# Nanobody substitutions at a helix and strand site on a DUF1413 protein

The target, a DUF1413 domain-containing protein from Bacillota, presented a mixed chemical problem. Its site combined a helix and a neighbouring strand, where hydrophobic side chains lay among lysines and exposed backbone groups, with an acidic tail nearby. A binder had to cover the nonpolar surface without leaving buried polar groups unpaired. The structures and binding effects described here, however plausible, were all computed rather than measured.

Target sequence: MDYSELFEGARKQISIIPDEQIFLAKDLFTGAEWNQLQKGEKLSFGKRFKNAVIDGKFPDVVYIGKAPNNSAQYKKTKRKERNNDETVNL

Starting nanobody (VHH): QVQLVESGGGSAQPGGSLRLSCAVSGSTRGILLMGWFRQAPGKQRELVARINLYRGTINYADSVKGRFTISRDNGWNTVYLQSNSLKPEDSAVYYCNVSRDDDPDSSPYTYWGQGTQVTVSS

Co-folded model of the target and the binder:
Amino acid sequence: MDYSELFEGARKQISIIPDEQIFLAKDLFTGAEWNQLQKGEKLSFGKRFKNAVIDGKFPDVVYIGKAPNNSAQYKKTKRKERNNDETVNL
Amino acid sequence: QVQLVESGGGSAQPGGSLRLSCAVSGSTRGILLMGWFRQAPGKQRELVARINLYRGTINYADSVKGRFTISRDNGWNTVYLQSNSLKPEDSAVYYCNVSRDDDPDSSPYTYWGQGTQVTVSS
């Protein structure tokens, strides 16, 4: 599976998501695109995307935990929060 | 990336109170869980209290329910554990903990403090 291509597709979709909107990894693809992945590929992408978000590779996105149905949830951050994150020292 | 420093430990009499503090510094973006764990000599580390910051939910160990309260300040820099009605079995090293992962066990995105000793005399 070419995660680089999937991540670039994800970045494009993320750029048009409104600030504060909550979304799932599958929401970054059309249903046809997502359904072409086998179950193991969906799980592998989901794990890699979560780790990439937590690692800061998607600066516009924060991981906000799992919904009750066990789906990983993400939030598009506000522009001001993205600009201020790098300077937090306590 | 994230540094945690516990304070407020010390000695107490049975029935007494202590307030533990955890100063959180470094990058705090995306922290999802904050909590307190404790470890008594010869025992495994156990959860005491945990906040899920997104859900706003709090979990306590059964052994501390009604006696301990976890909280944090409005400035997002300090996590507290108000420990009331202390018992000798509460004696342990108390550790502050944060995570960006809601499966925090074995996660590389889980960070720990160095610990603070609480001793309740018998």

Residues were numbered sequentially along each chain, not by an antibody scheme. Each variant was compared with its parent, the best design up to that point.

## 1. Position 102 in CDR3

Asparagine in place of Asp102 was predicted to be strongly deleterious. The aspartate had lain against target Tyr63 and Gly65, hydrogen bonding to Tyr63 and the Lys66 backbone, whereas the variant could not be placed reliably. Asparagine is similar in size but neutral, and it trades an acceptor oxygen for a donor group, so the carboxylate itself probably mattered.

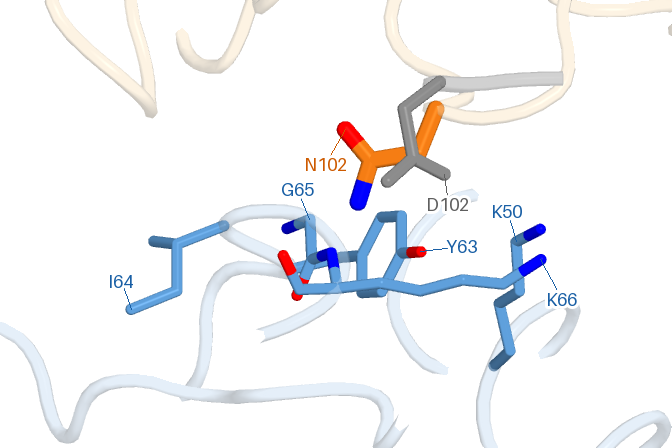
Asparagine (orange) in place of Asp102 (gray), overlaid on the parent's pose, with target Lys50, Tyr63, Gly65 and Lys66 in blue. Only one of the repeated predictions is pictured each time, with dashes for its possible hydrogen bonds; the text counts only contacts that most of the models share.

## 2. Position 109 in CDR3

With proline in place of Tyr109, the nanobody was predicted to bind much worse. The tyrosine had covered Ile54 and Asp55 of the target helix and hydrogen bonded to Asp55. No dependable complex emerged without it. Proline lacks both the aromatic ring and the hydroxyl, and may also have distorted the loop.

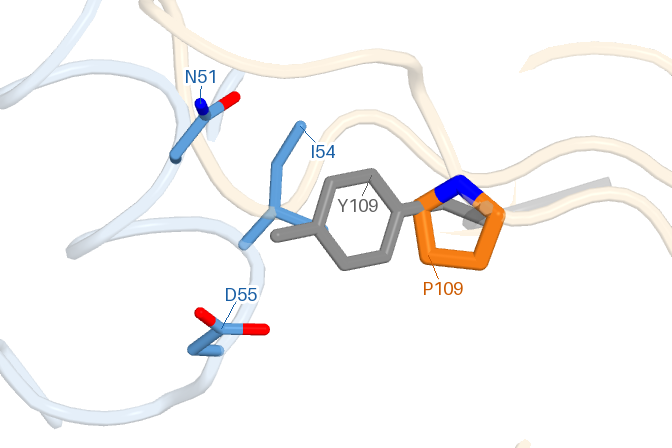
Proline in place of Tyr109, overlaid on the parent's pose near target Asn51, Ile54 and Asp55.

## 3. Position 55 in CDR2

Serine in place of Arg55 was predicted to boost binding, and this variant became the parent. The arginine had hydrogen bonded to target Gln73 and the Lys66 backbone, while serine made no lasting contact. Elsewhere, binder Leu32 reached target Gly65, Asp101 reached target Ile54, and Asp103 gained a salt bridge to target Lys50, although Asp102 drew away from Gly65. Removing a long, positive side chain near a target lysine may have let the other loops settle more favorably.

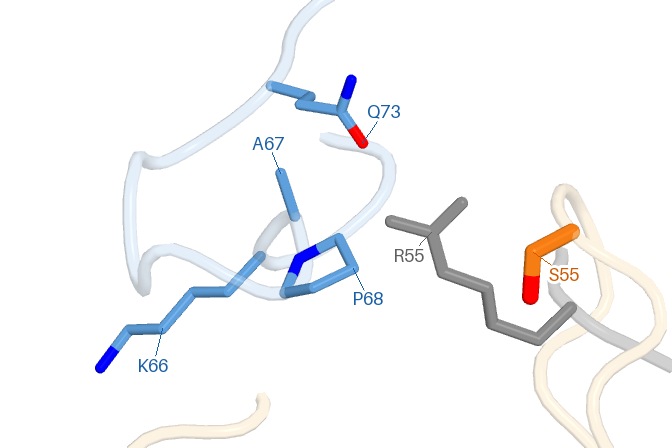
Serine in place of Arg55, with target Lys66, Ala67, Pro68 and Gln73.

## 4. Position 104 in CDR3

Tyrosine in place of Pro104 was predicted to diminish binding sharply. The proline had no persistent target contact, yet the variant's binding mode was uncertain. Contacts did not explain this, but proline restricts the backbone and may have helped shape CDR3.

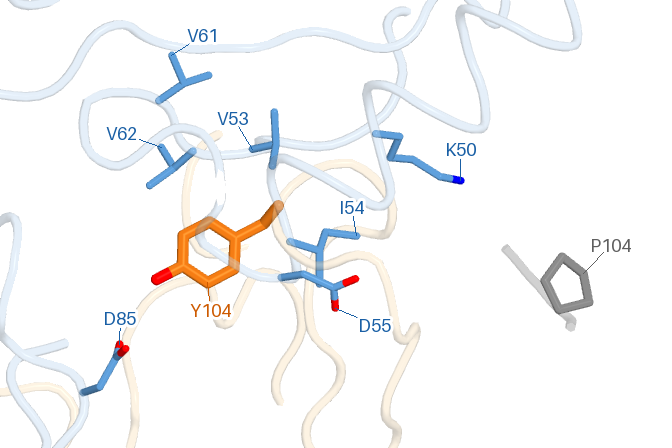
Tyrosine in place of Pro104, overlaid on the parent's pose near target Lys50, Val53, Ile54 and Asp55.

## 5. Position 31 in CDR1

Leucine in place of Ile31 was predicted to be neutral, and the parent was kept. Isoleucine had only grazed target Leu90, and leucine made no regular contact. Exchanging hydrophobic isomers at the margin of the site apparently cost little.

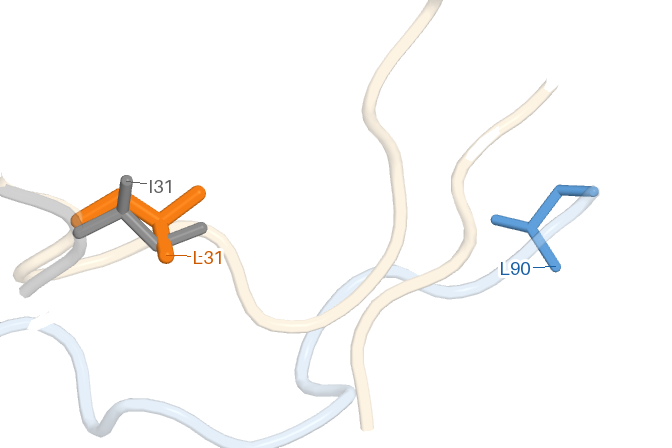
Leucine in place of Ile31, with target Leu90.

## 6. Position 101 in CDR3

The variant with tyrosine in place of Asp101 was predicted to bind far worse. The aspartate had formed a salt bridge with target Lys50 while resting against Ile54, and no trustworthy arrangement was found with tyrosine. An aromatic ring might suit an isoleucine neighbour, but it could not replace the charge pairing.

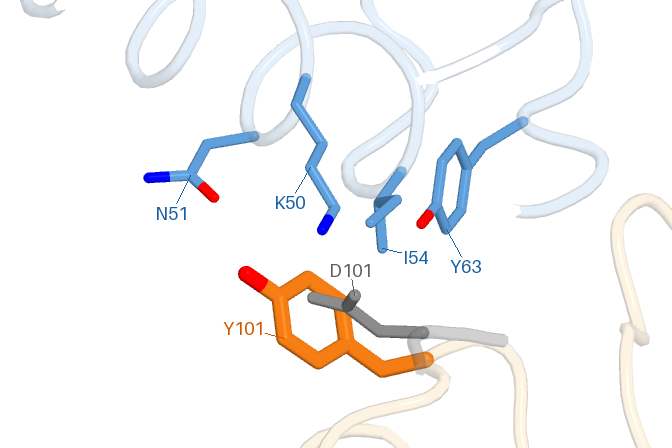
Tyrosine in place of Asp101, with target Lys50, Asn51, Ile54 and Tyr63.

## 7. Position 101 in CDR3

Tryptophan in place of Asp101 was predicted to be highly deleterious. Again the carboxylate that paired with target Lys50 was gone, and the complex was poorly defined. The two aromatic variants suggested a need for a small acidic residue, although they could not separate lost charge from added bulk.

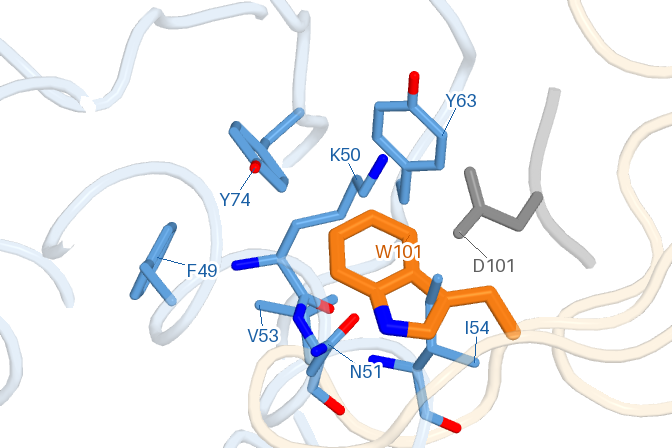
Tryptophan in place of Asp101, overlaid on the parent's pose near target Lys50, Ile54 and Tyr63.

## 8. Position 108 in CDR3

Asparagine in place of Pro108 was predicted to be beneficial and was carried forward alongside Ser55. Neither residue engaged the target consistently, and binder Asp103 lost its salt bridge to target Lys50, so the contacts did not account for the gain. A less constrained backbone next to binder Tyr109 was one possible cause.

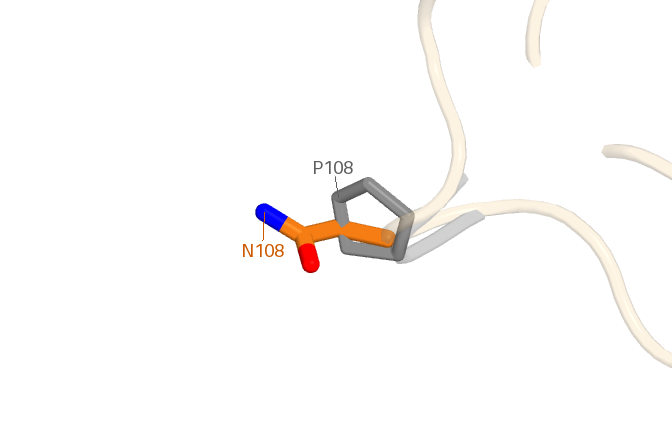
Asparagine in place of Pro108, with no target residue close enough to be drawn.

## 9. Position 32 in CDR1

Histidine in place of Leu32 was predicted to diminish binding severely. Leucine had stretched along the target strand over Tyr63, Ile64 and Gly65, but the variant had no well-supported position on the target. A flat, polar imidazole was probably a poor match for this largely nonpolar patch.

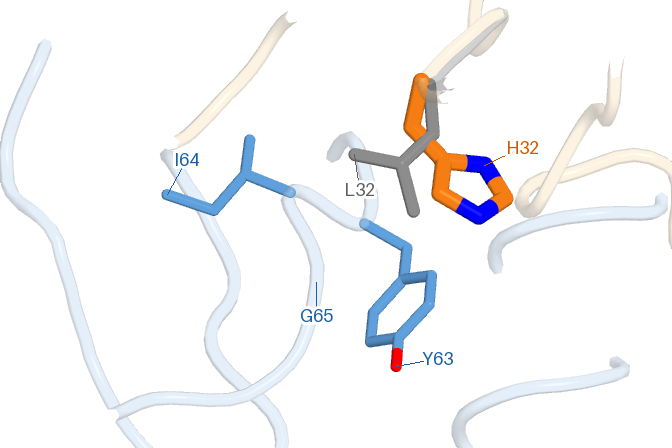
Histidine in place of Leu32, overlaid on the parent's pose beside target Tyr63, Ile64 and Gly65.

## 10. Position 107 in CDR3

With glycine in place of Ser107, binding was predicted to be much worse. Serine had made no sustained target contact, so no lost interaction explained why the variant could not be placed with confidence. Glycine's flexibility may have loosened the loop.

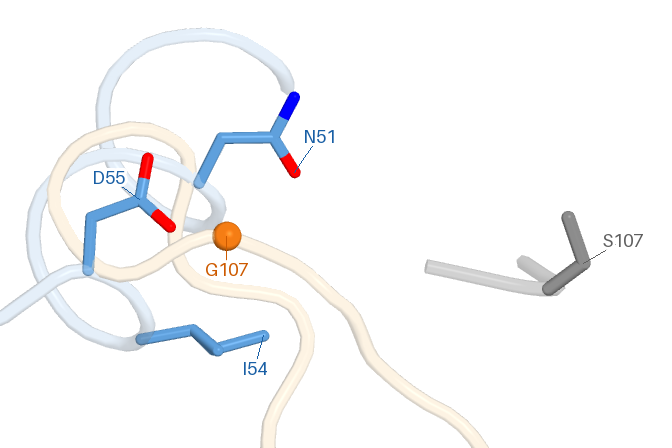
Glycine in place of Ser107, overlaid on the parent's pose near target Asn51, Ile54 and Asp55.

## 11. Position 30 in CDR1

Lysine in place of Gly30 was predicted to be strongly deleterious. The glycine had no stable target contact, and the variant gave no convincing complex, leaving the cause open. Lysine may have lacked room, or CDR1 may have needed a backbone conformation that glycine adopts more easily.

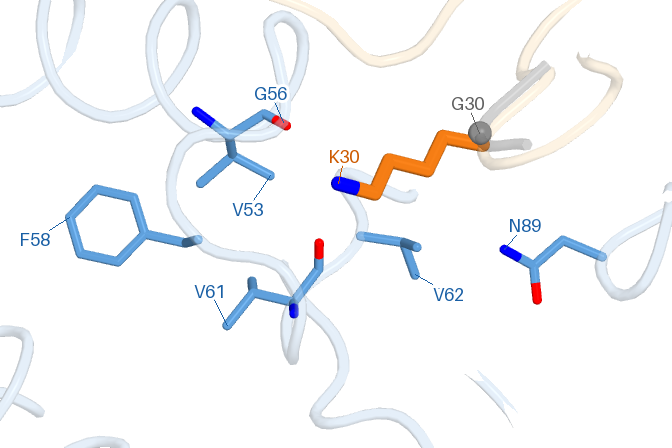
Lysine in place of Gly30, overlaid on the parent's pose near target Val53, Phe58, Val61 and Val62.

## 12. Position 102 in CDR3

Arginine in place of Asp102 was predicted to diminish binding greatly. The aspartate had still been hydrogen bonded to target Tyr63 and the Lys66 backbone, while the variant's placement was unresolved. Arginine brought bulk and positive charge close to target lysines. Together with the asparagine result, this pointed to a preference for a compact, negatively charged acceptor.

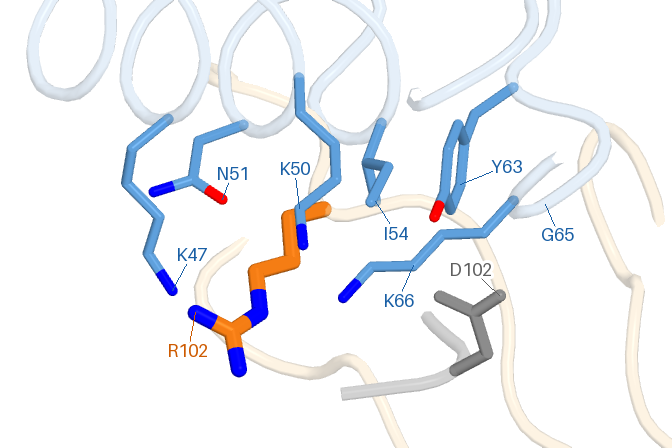
Arginine in place of Asp102, overlaid on the parent's pose near target Lys50, Tyr63 and Lys66.

## 13. Position 55 in CDR2

The nanobody with leucine in place of Ser55 was predicted to bind better and became the parent, retaining Asn108. Where serine had contributed no regular contact, leucine nestled against target Ile64 and Gly65. Binder Asn52 also gained a hydrogen bond to the Ile64 backbone, and binder Tyr54 extended its contact to target Val62. A medium-sized aliphatic side chain appeared to seat CDR2 along the strand without restoring arginine's length or charge.

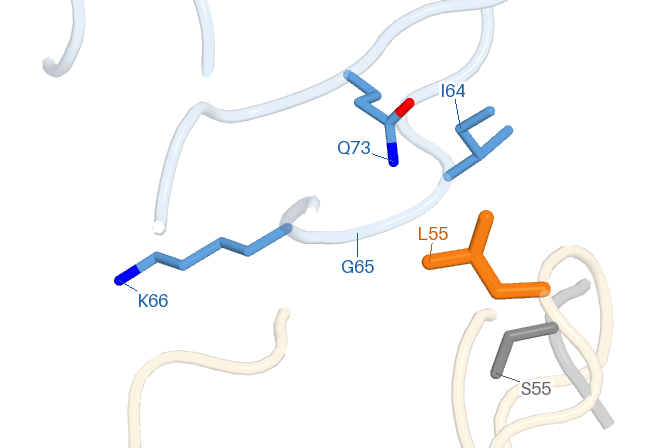
Leucine in place of Ser55, with target Ile64, Gly65, Lys66 and Gln73.

## 14. Position 26 in CDR1

Asparagine in place of Gly26 was predicted to leave binding essentially unchanged and was not retained. Glycine had merely brushed Glu86 and Thr87 in the target's tail, and asparagine formed nothing lasting. This peripheral position seemed to contribute little.

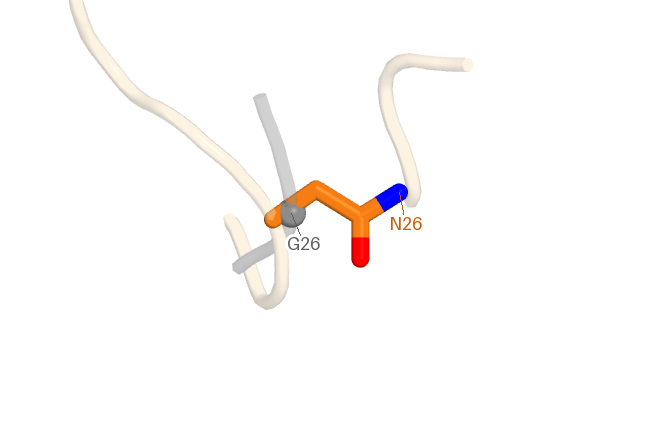
Asparagine in place of Gly26, with no target residue close enough to be drawn.

## 15. Position 54 in CDR2

Glutamate in place of Tyr54 was predicted to be highly deleterious. Like tyrosine, it lay against target Val62 and Ile64, and it added a salt bridge to target Lys75. However, the nanobody shifted, and binder Leu32 and Leu55 both lost contact with target Gly65. The new charge pair apparently could not compensate for losing the aromatic surface and disturbing the fit along the strand.

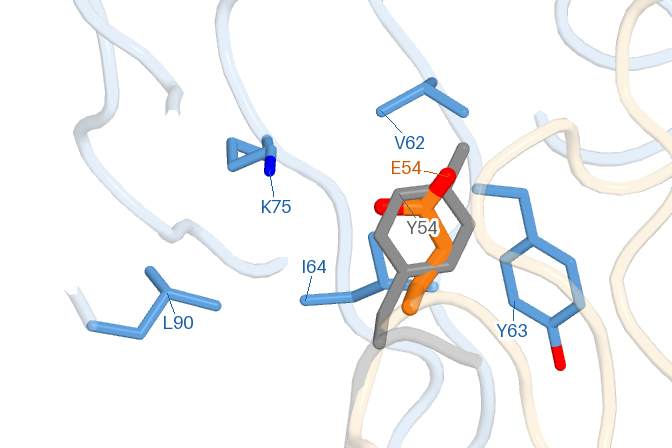
Glutamate in place of Tyr54, with target Val62, Ile64 and Lys75.

## 16. Position 55 in CDR2

Tyrosine in place of Leu55 was predicted to diminish binding drastically. Leucine had fitted against target Ile64 and Gly65, whereas the variant yielded no credible binding geometry. Since serine and leucine had both outperformed arginine, space here was probably limited, and a rigid ring may have been especially hard to accommodate.

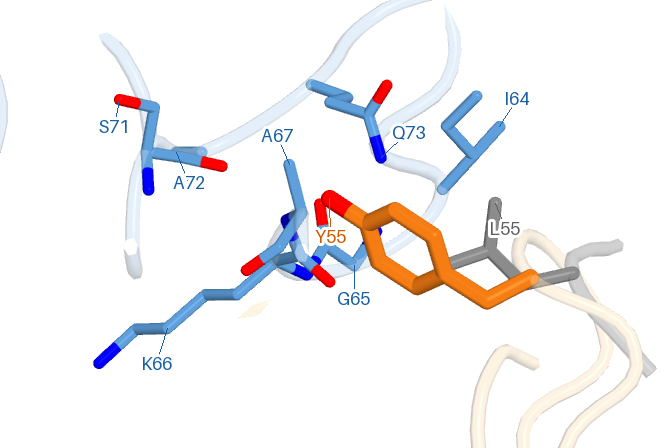
Tyrosine in place of Leu55, overlaid on the parent's pose near target Ile64, Gly65, Lys66 and Gln73.

## 17. Position 53 in CDR2

Isoleucine in place of Leu53 was predicted to be neutral, so the parent stood. Leucine's marginal contact with target Leu90 disappeared with little effect. As at binder position 31, proximity to the end of the target's tail seemed unimportant.

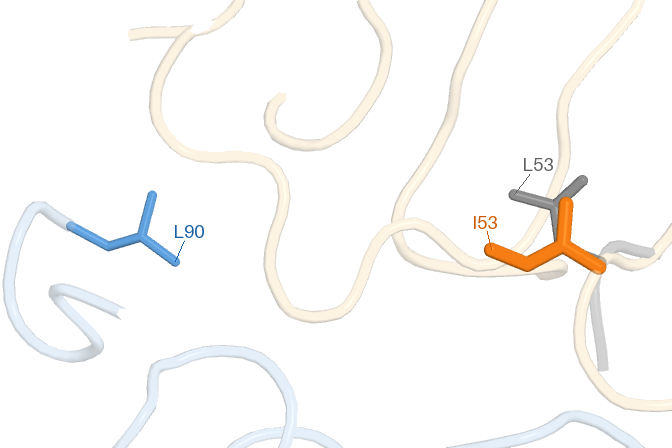
Isoleucine in place of Leu53, with target Leu90.

## 18. Position 32 in CDR1

With valine in place of Leu32, the nanobody was predicted to bind worse. Valine kept the contact with target Ile64 but no longer reached Tyr63 or Gly65. The penalty was smaller than for histidine, suggesting that this position needed both aliphatic character and leucine's reach.

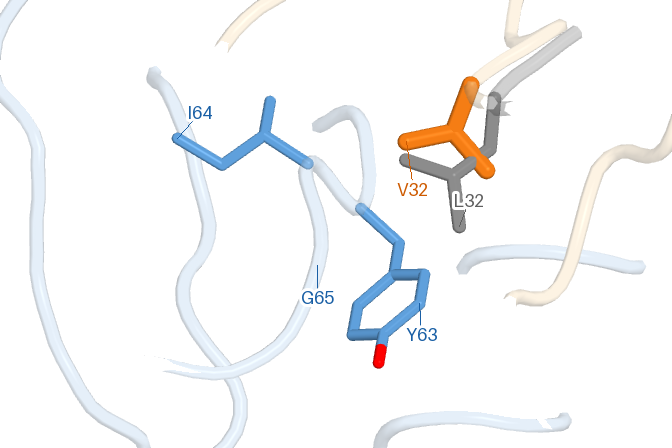
Valine in place of Leu32, with target Tyr63, Ile64 and Gly65.

## The resulting design

The best design was variant 13, with leucine in place of the original Arg55 and asparagine in place of Pro108. It was predicted to bind far better than the starting nanobody, although its modelled interface was only moderately certain.

Final sequence: QVQLVESGGGSAQPGGSLRLSCAVSGSTRGILLMGWFRQAPGKQRELVARINLYLGTINYADSVKGRFTISRDNGWNTVYLQSNSLKPEDSAVYYCNVSRDDDPDSSNYTYWGQGTQVTVSS

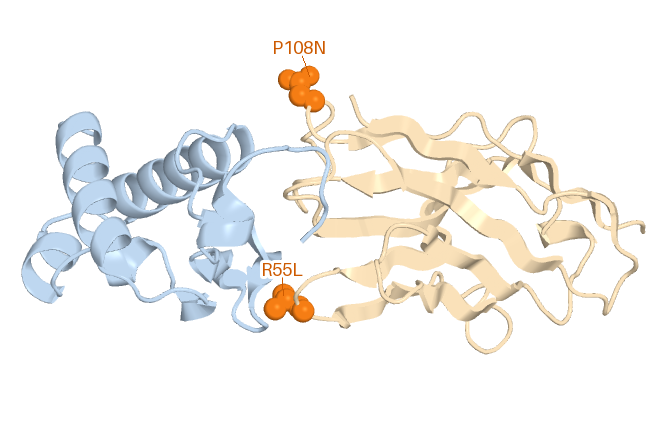
The whole final complex, with the target in pale blue, the binder in pale orange and the side chains that differ from the start as orange spheres.

## What the predictions favored

Along the target strand from Val62 to Gly65, the predictions favored closely fitted hydrophobic side chains: leucine at binder positions 32 and 55, and tyrosine at 54. They also favored aspartate at 102 for hydrogen bonds to target Tyr63 and the Lys66 backbone. On the target helix, they favored aspartate at binder position 101 to pair with Lys50, and tyrosine at 109 to cover Ile54 and hydrogen bond to Asp55.

Further modelled contacts, none tested by substitution, joined binder Asn52 to the target Ile64 backbone, binder Arg100 to target Ile54, and the binder Thr28 backbone to that of target Glu86. Away from direct contact, asparagine was preferred to proline at binder position 108, while Gly30, Pro104 and Ser107 appeared best left alone.

The predictions argued against removing either key carboxylate, placing arginine or tyrosine at 55, shortening Leu32 or making it polar, and trading the ring of Tyr54 for a salt bridge. Overall, they favored a snug fit along the strand and a well-placed acidic CDR3 over simply adding polar contacts.